A nanobody against tumor necrosis factor ligand superfamily member 4

A phenylalanine near the C-terminus of the target lay among several nanobody side chains, in a site made mostly of loops and flanked by charged residues. The target was tumor necrosis factor ligand superfamily member 4, also called OX40 ligand. All structures here were modeled, and every verdict on binding was a prediction drawn from the modeled interface, with nothing measured.

The target sequence was: MLEFTEPISGRGSAFSGPGAEMEAKKQEVPPQYPPIQSIRVQFTRCENEKGCIITSPNNEETMKVQDNSIIINCDGFYLISLKGYFSEELSLSLYYRKGRKPLFSLSKVTSVDSIGVAYLAFKDKVYFNVTTHSTSYKDIQVNGGELILIHQNPGGFCAY

The starting nanobody, numbered sequentially rather than by an antibody scheme, was: EVQLVESGGGLVQPGGSLRLSCAASGYLSSNTRHGWYRQAPGKGREFVAAIFSDGETVYADSVKGRFTISRDNSKNTVYLQMNSLRAEDTAVYYCAASDMDIYGRTYWGQGTQVTVSS

This is the structural model for those sequences.
């Protein structure tokens, strides 16, 4: 008969006999794959022109630190949370790609507590740069330094 | 309107080789990355290899040492050389292209079937 609109892939059977024509459907949804990409790092010692030391304390993170940078493996928008208290005043920037403006910059602060959203692409690397305004110190200590990235939309160009 | 067309798929015995091609038509920016993905029946699409505008390459662990991605800019074509093929490489292979700065614009080909069977 009539029209065959589009192929249907859902219901395998229409069954309504005696008994349970029921859709017994406790459809177990498998875990989404890949897992949601995220990372939490601690950052500590900040040094003029060298940035801050980044460590990942949890080895079960789905993202990784390499060469003092967080490695981006999937295109998309990321929630970015940055917190910390600095022992001295500094200016702080968060970069993601050579030759581009930083994602985030603060000038002459002793603390940061910020959250935002940014687009990052596969092969980007997220890292700090720091400018100190006193002339001599090699290290500025960070209390409670924490940077969190969470990938907000699965899919896209992705290399996990 | 960008179109990607894969070719070179087919049936091959284990241990054999195939070379896939992905010809692009239309405008692609100089910041475009190219990649190959594959999808076996009943499974999700998985990453195989990518080549970036600066020539750097990345491979999935399952294909390192056996597959090589390359690009000929004069022909606007990306290749995937597949050596030492195994039954688990059987899949539809898709070519992809995407600009690193433009979210949401990934071009995909229609796919080419690779079947490795004895």
């Amino acid at each position: 008969m009539l029209e065959f609109t589009e192929p249907i892939s859902g219901r395998g059977s229409a069954f309504s006999g005696p008994g349970a024509e029921m859709e017994a459907k406790k459809q177990e949804v498998p875990p989404q794959y890949p897992p949601i990409q995220s990372i939490r790092v601690q950052f500590t010692r900040c040094e003029n022109e060298k940035g801050c030391i980044i460590t990942s304390p949890n080895n079960e993170e789905t993202m990784k630190v390499q060469d003092n940078s967080i490695i981006i493996n999937c295109d998309g928008f990321y929630l970015i949370s940055l917190k910390g208290y600095f022992s001295e005043e500094l200016s702080l920037s968060l970069y993601y790609r050579k030759g581009r403006k930083p994602l985030f910059s603060l000038s002459k602060v002793t603390s940061v507590d910020s959250i935002g959203v940014a687009y990052l692409a596969f092969k980007d690397k997220v890292y700090f740069n720091v400018t100190t305004h006193s002339t001599s110190y090699k290290d500025i200590q960070v209390n409670g330094g924490e940077l969190i990235l969470i990938h907000q939309n699965p899919g896209g160009f992705c290399a996990y | 309107e960008v179109q990607l067309v894969e070719s070179g798929g087919g049936l091959v015995q284990p241990g054999g080789s195939l070379r896939l091609s992905c010809a692009a038509s239309g405008y692609l920016s100089s910041n475009t990355r190219h990649g190959w993905y594959r999808q076996a029946p009943g499974k999700g699409r998985e990453f195989v290899a990518a080549i970036f505008s600066d020539g750097e390459t990345v491979y999935a662990d399952s294909v390192k040492g056996r597959f090589t991605i390359s690009r000929d800019n004069s022909k606007n074509t990306v290749y995937l050389q597949m050596n030492s093929l195994r039954a688990e490489d059987t899949a539809v292979y898709y070519c992809a292209a995407s600009d690193m700065d433009i979210y949401g614009r990934t071009y995909w080909g229609q796919g080419t079937q690779v079947t490795v069977s004895s």

That phenylalanine, Phe157, touched the binder's Arg33, Ala50, Ala96 and Ser98. The target also offered aromatic surfaces at Phe77, Tyr119 and Phe122, and charges at Asp75, Arg97, Arg100 and Lys123. Each mutant was made from the best design so far, called the reference, and its mutations were kept only if it was the better predicted binder.

H34K decreased predicted affinity sharply. The binder's His34, in CDR1, had only grazed the target's Phe157, and with lysine there the complex could not be modeled reliably. So faint a contact did not explain the loss, though a long, charged side chain may have disturbed the nanobody's own packing.

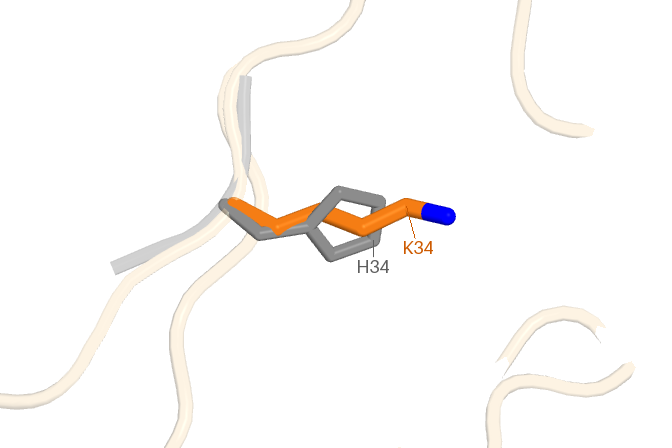
H34K is laid onto the reference pose, with the old side chain gray and the new one orange; target residues, blue in these close-ups, are too distant to appear. Throughout, dashed lines are the polar contacts of just the one model drawn; the description keeps to bonds found in a majority of the models.

D101Y/Y103R, in CDR3, gave a poorer predicted binder. The binder's Asp101 had formed salt bridges with the target's Arg97 and Arg100, whereas tyrosine merely rested against Arg97. Arginine at 103 still touched the target's Phe77 and Tyr119, but lost the contact with Gly76 and the hydrogen bond to Asn153, and came near the like charge of Arg11. The pose shifted, bringing the binder's Arg45 against the target's Pro30. Lost attraction and new repulsion could both have contributed.

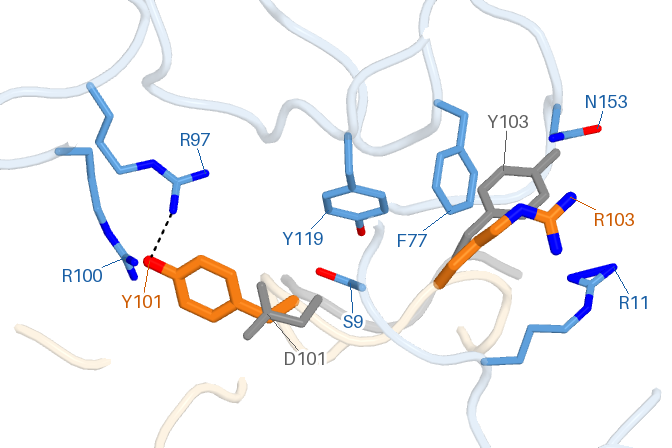
D101Y/Y103R is shown in the new pose with target residues including Arg11, Phe77, Arg97, Arg100 and Tyr119.

A50L/F52E brought a large predicted loss. In CDR2, the binder's Ala50 had sat against the target's Phe157, and its Phe52 against Phe122 and Lys123. The mutant had no dependable placement. Leucine may have crowded the site, or glutamate may have been a poor substitute for a ring beside Phe122.

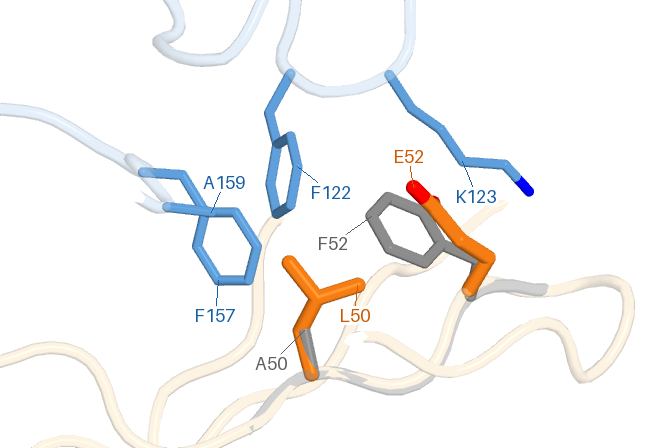
A50L/F52E is laid onto the reference pose near the target's Phe122, Lys123, Phe157 and Ala159.

With R33F, predicted affinity fell steeply. The binder's Arg33, in CDR1, had done two jobs, forming a salt bridge with the target's Asp75 and lying against Phe157. Phenylalanine could in principle supply the packing but not the charge, and no convincing complex emerged. This suggested that packing alone was not enough.

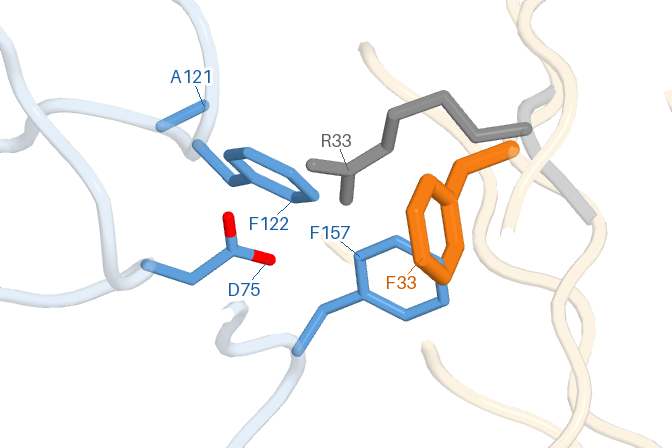
R33F is laid onto the reference pose beside the target's Asp75, Ala121, Phe122 and Phe157.

I102L made a much poorer predicted binder. The binder's Ile102 had only brushed the target's Tyr119, yet its isomer left the binding mode unresolved. The contacts offered no explanation, although isoleucine's branch close to the backbone might have helped shape CDR3.

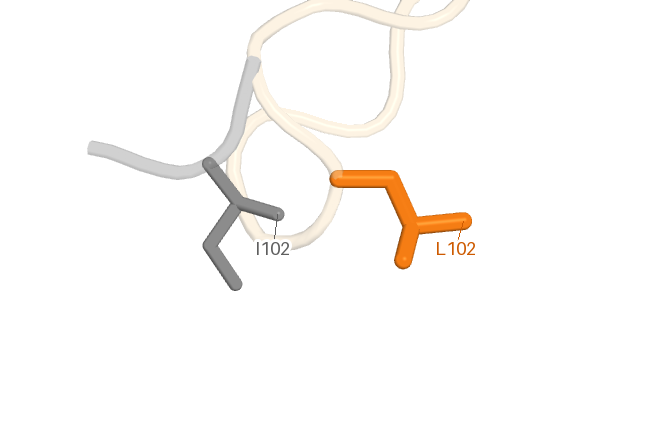
I102L is shown with no target residue near enough to draw.

V58E produced a large predicted loss. The binder's Val58, in CDR2, had leaned on the target's Phe122, and the glutamate mutant could not be placed with confidence. A carboxylate is costly to shield from water, so it probably suited this aromatic neighbor badly.

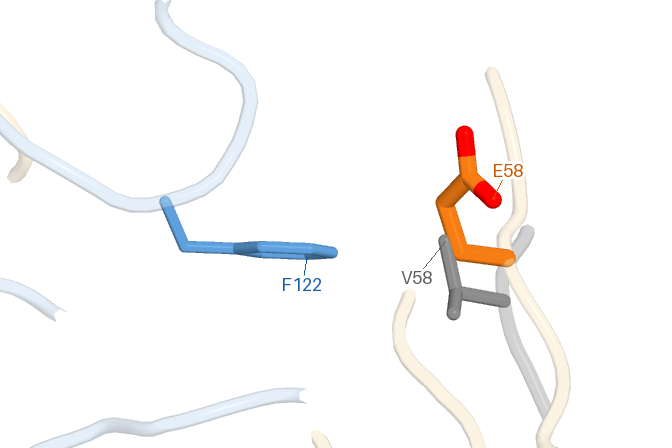
V58E is shown beside the target's Phe122.

For D54Y/Y103S, predicted affinity decreased. The binder's Asp54, in CDR2, had formed a salt bridge with the target's Lys123, while tyrosine found no lasting partner. Serine at 103 still reached the target's Phe77 and Tyr119, but not Gly76 or Asn153. Elsewhere, the binder's Arg33 gained a contact with the target's Phe122, and its Ser98 a hydrogen bond to Asp75. These apparently did not compensate, and the cost could not be assigned to either mutation.

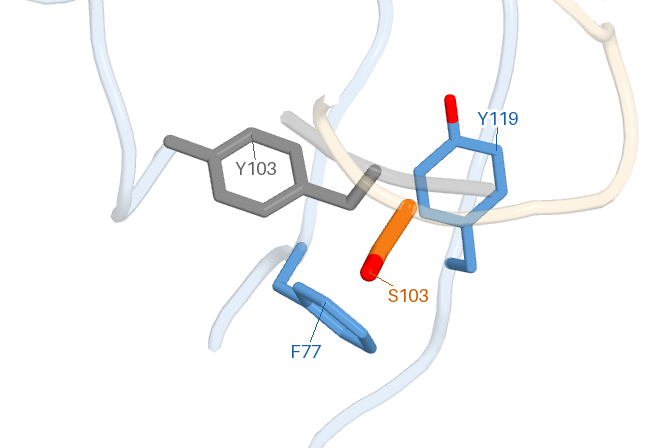
The Y103S mutation is shown in the new pose with the target's Phe77 and Tyr119.

R33N gave a far poorer predicted binder, with no trustworthy pose. Asparagine can donate hydrogen bonds, but it is short and neutral. Taken with R33F, this suggested that the binder needed arginine's combination of reach and positive charge to pair with the target's Asp75 while covering Phe157.

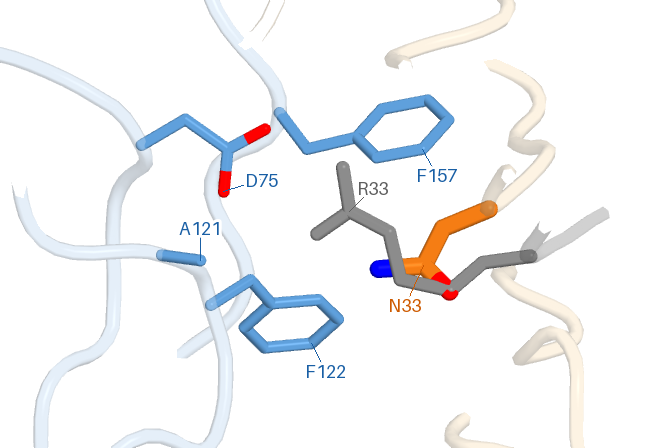
R33N is shown with the target's Asp75, Ala121, Phe122 and Phe157.

Y103P/T106P increased predicted affinity and became the reference. Proline at 103 kept the contacts with the target's Phe77 and Tyr119, giving up Gly76 and the hydrogen bond to Asn153. The binder's Thr106 had had no steady partner, but proline there settled against the target's Gly156 and Phe157. The pose shifted, and the binder's Asp54 lost its salt bridge with the target's Lys123. Proline restricts the backbone and offers a compact nonpolar ring, so the pair may have steadied CDR3 while adding packing. Neither was tested alone.

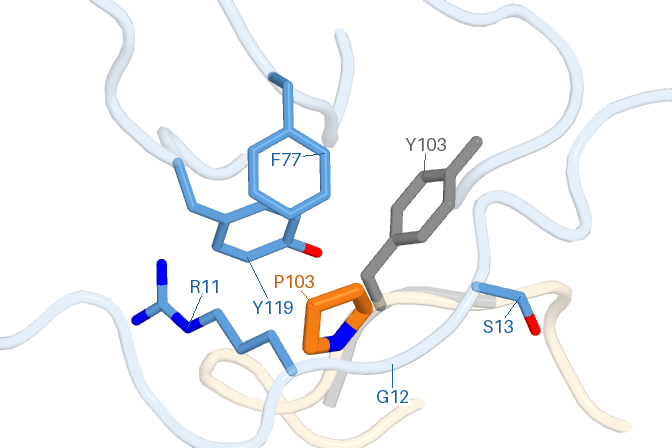
The Y103P mutation is shown in the new pose with the target's Arg11, Gly12, Ser13, Phe77 and Tyr119.

D101Q/G104S led to a large predicted loss. Glutamine at 101 traded the salt bridges with the target's Arg97 and Arg100 for a hydrogen bond to Arg100. The binder's Gly104 had skimmed the target's Gly156, and serine held no steady contact. In a shifted pose, the binder's Tyr37 reached the target's Phe157, but its Phe47, Ser98 and Met100 parted from Phe122, Phe157 and Arg97, respectively. Losing either the charge or glycine's flexibility might have unseated the loop.

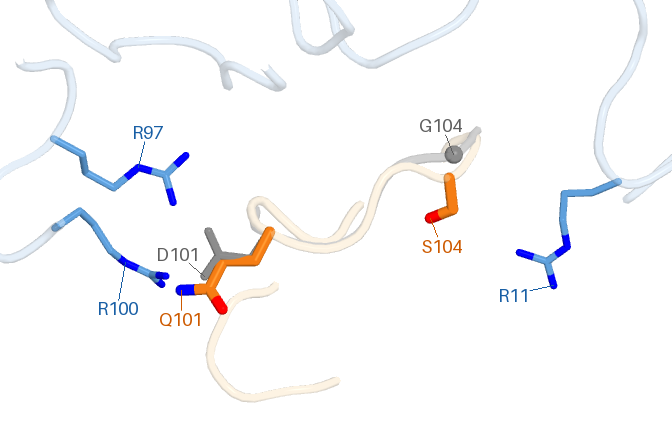
D101Q/G104S is shown in the new pose with the target's Arg11, Arg97 and Arg100.

R33Y/F52L greatly decreased predicted affinity. Tyrosine at 33 hydrogen-bonded to the target's Asp75 and touched Phe122 and Phe157, while leucine at 52 kept the contacts with Phe122 and Lys123. The binder's Tyr37 gained the target's Phe157 and its Ser98 a hydrogen bond to Asp75, but its Phe47 left Phe122 and its Pro106 left Phe157. A neutral hydrogen bond was probably a weak replacement for the salt bridge, in line with the other mutations at 33, though leucine may have shared the blame.

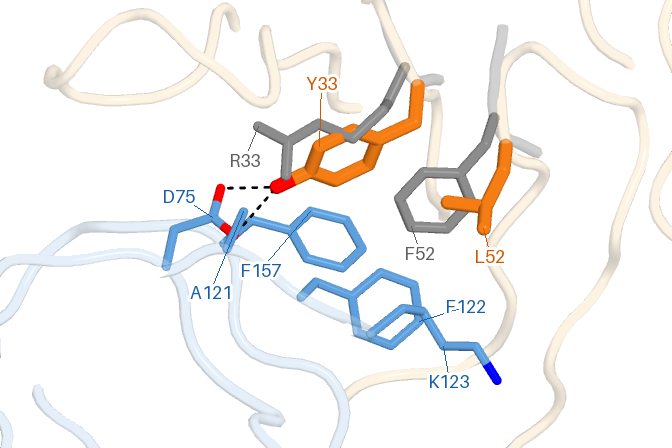
R33Y/F52L is shown with the target's Asp75, Ala121, Phe122, Lys123 and Phe157.

V58A yielded a predicted gain and was carried into the new reference. The binder's Val58 had by then been touching the target's Phe122 and Lys123, whereas alanine only grazed Phe122. The additions came elsewhere: the binder's Asp54 recovered its salt bridge with the target's Lys123, its Met100 also reached Lys123, and the backbone of its Gly44 hydrogen-bonded to the target's Gln32. A smaller side chain may have let the surfaces settle together, without the charge that V58E had introduced.

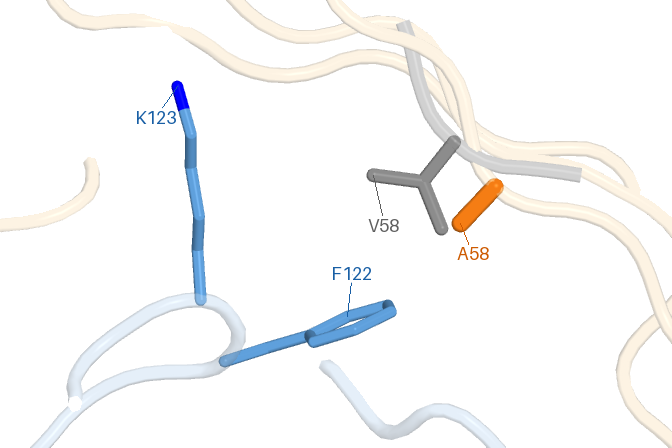
V58A is shown beside the target's Phe122 and Lys123.

G35Q/A50L was a much poorer predicted binder. The binder's Gly35 had lightly touched the target's Phe157, while glutamine made only a glancing contact with Asp75. Leucine at 50 still met Phe157, but the nanobody adopted a different pose. Both mutations added bulk near that ring, so crowding was a plausible cause, although A50L was never tested alone.

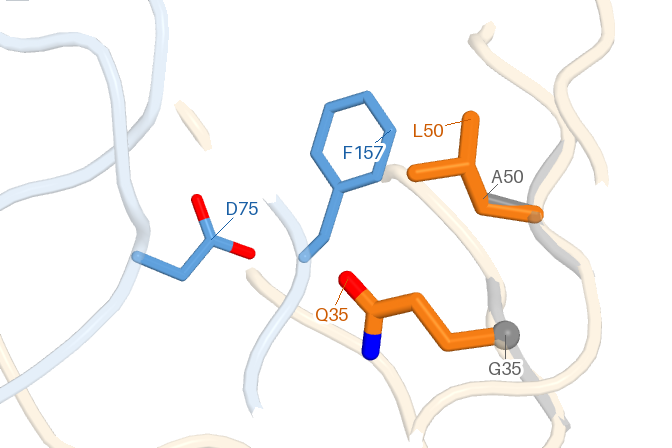
G35Q/A50L is shown in the new pose with the target's Asp75 and Phe157.

With P103F/P106L, predicted affinity dropped sharply. The binder's Pro103 had rested on the target's Phe77 and Tyr119, and its Pro106 on Gly156 and Phe157. Both replacements were hydrophobic, yet no reliable complex was found. The prolines' compact shape or backbone restraint therefore seemed to matter more than nonpolar surface alone.

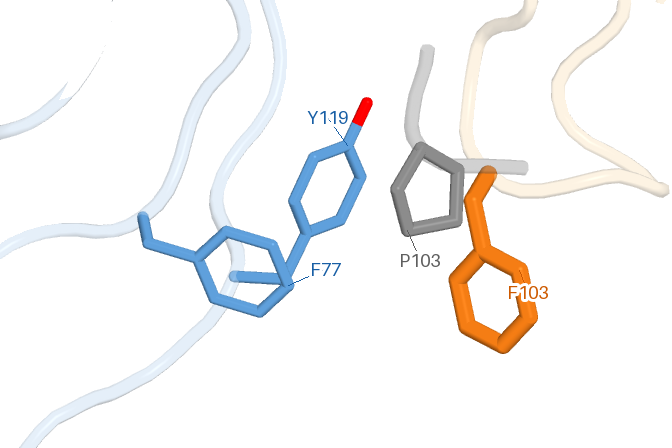
The P103F mutation is laid onto the reference pose near the target's Phe77 and Tyr119.

A96V/G104P caused a large predicted loss. Valine at 96 touched the target's Phe157 as alanine had, while proline at 104 lost glycine's faint contact with Gly156. The binder's Phe47 and Ala58 gained packing against the target's Phe157 and Phe122, respectively. However, its Tyr37 no longer packed against the target's Cys158, and its Phe47 lost both packing and a backbone hydrogen bond with Tyr160. Extra bulk or a constrained turn may have pried the framework from the target's tail.

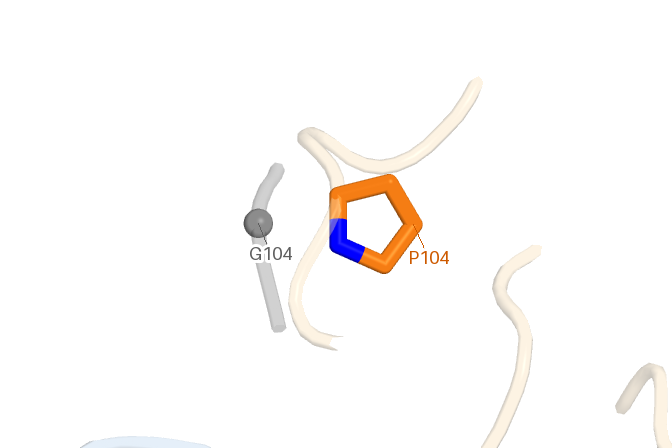
The G104P mutation is shown in the new pose, with no target residue close enough to appear.

R33L/F52N made a far poorer predicted binder, whose placement remained uncertain. Leucine at 33 could not form the salt bridge with the target's Asp75, and asparagine at 52 offered little nonpolar surface to replace the ring against Phe122 and Lys123. Losing the arginine might have sufficed, so this said little about position 52 itself.

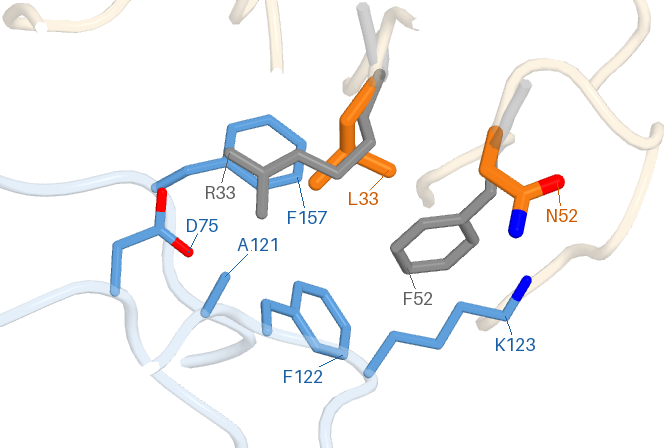
R33L/F52N is laid onto the reference pose with the target's Asp75, Ala121, Phe122, Lys123 and Phe157.

S98G/R105K decreased predicted affinity. Glycine at 98 gave up serine's contact with the target's Phe157. The binder's Arg105 had brushed the target's Tyr33 and Gly155, and lysine brushed only Gly155. The binder's Gly44 also lost its hydrogen bond to the target's Gln32, and its Met100 left Lys123. Thinner packing or a looser CDR3 could have been responsible, but the two mutations were not separated.

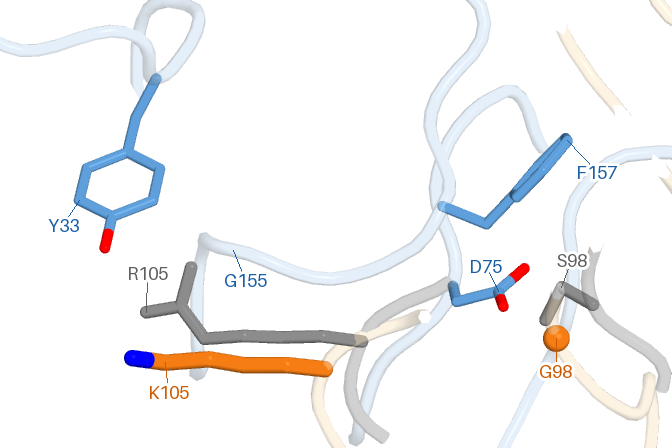
S98G/R105K is shown with the target's Tyr33, Asp75, Gly155 and Phe157.

The best design was thus V58A/Y103P/T106P, a far better predicted binder than the start, although its modeled interface was only moderately confident.

Its sequence was: EVQLVESGGGLVQPGGSLRLSCAASGYLSSNTRHGWYRQAPGKGREFVAAIFSDGETAYADSVKGRFTISRDNSKNTVYLQMNSLRAEDTAVYYCAASDMDIPGRPYWGQGTQVTVSS

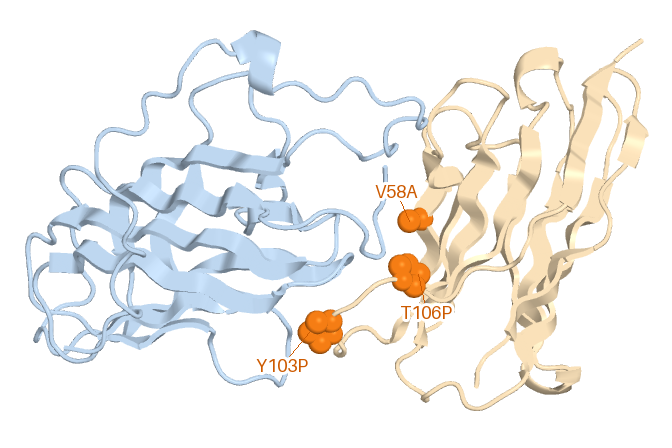
The final complex shows the target in pale blue, the nanobody in pale orange and the mutated side chains as orange spheres.

Overall, the predictions favored compact binder residues around the target's Phe157, namely Gly35, Ala50, Ala96, Ser98 and Pro106, together with Arg33, which also paired with the target's Asp75. They favored acids facing the target's basic residues, with Asp101 against Arg97 and Arg100, and Asp54 and Glu56 against Lys123. The binder's Phe47 and Phe52 covered the target's Phe122, its Met100 lay against Arg97, Ala121 and Lys123, and its Pro103 met Phe77 and Tyr119. In the framework, the binder's Tyr37 and Phe47 hydrogen-bonded to the backbone of the target's Cys158 and Tyr160.

The clearest preferences, from single mutations, were for arginine at binder position 33, a small uncharged side chain at 58, and leaving His34 and Ile102 alone. Paired mutations, less decisively, favored the two prolines and keeping Phe52 and Gly104. The predictions argued against adding bulk around the target's Phe157, placing an acid against its Phe122, or trading salt bridges for neutral contacts.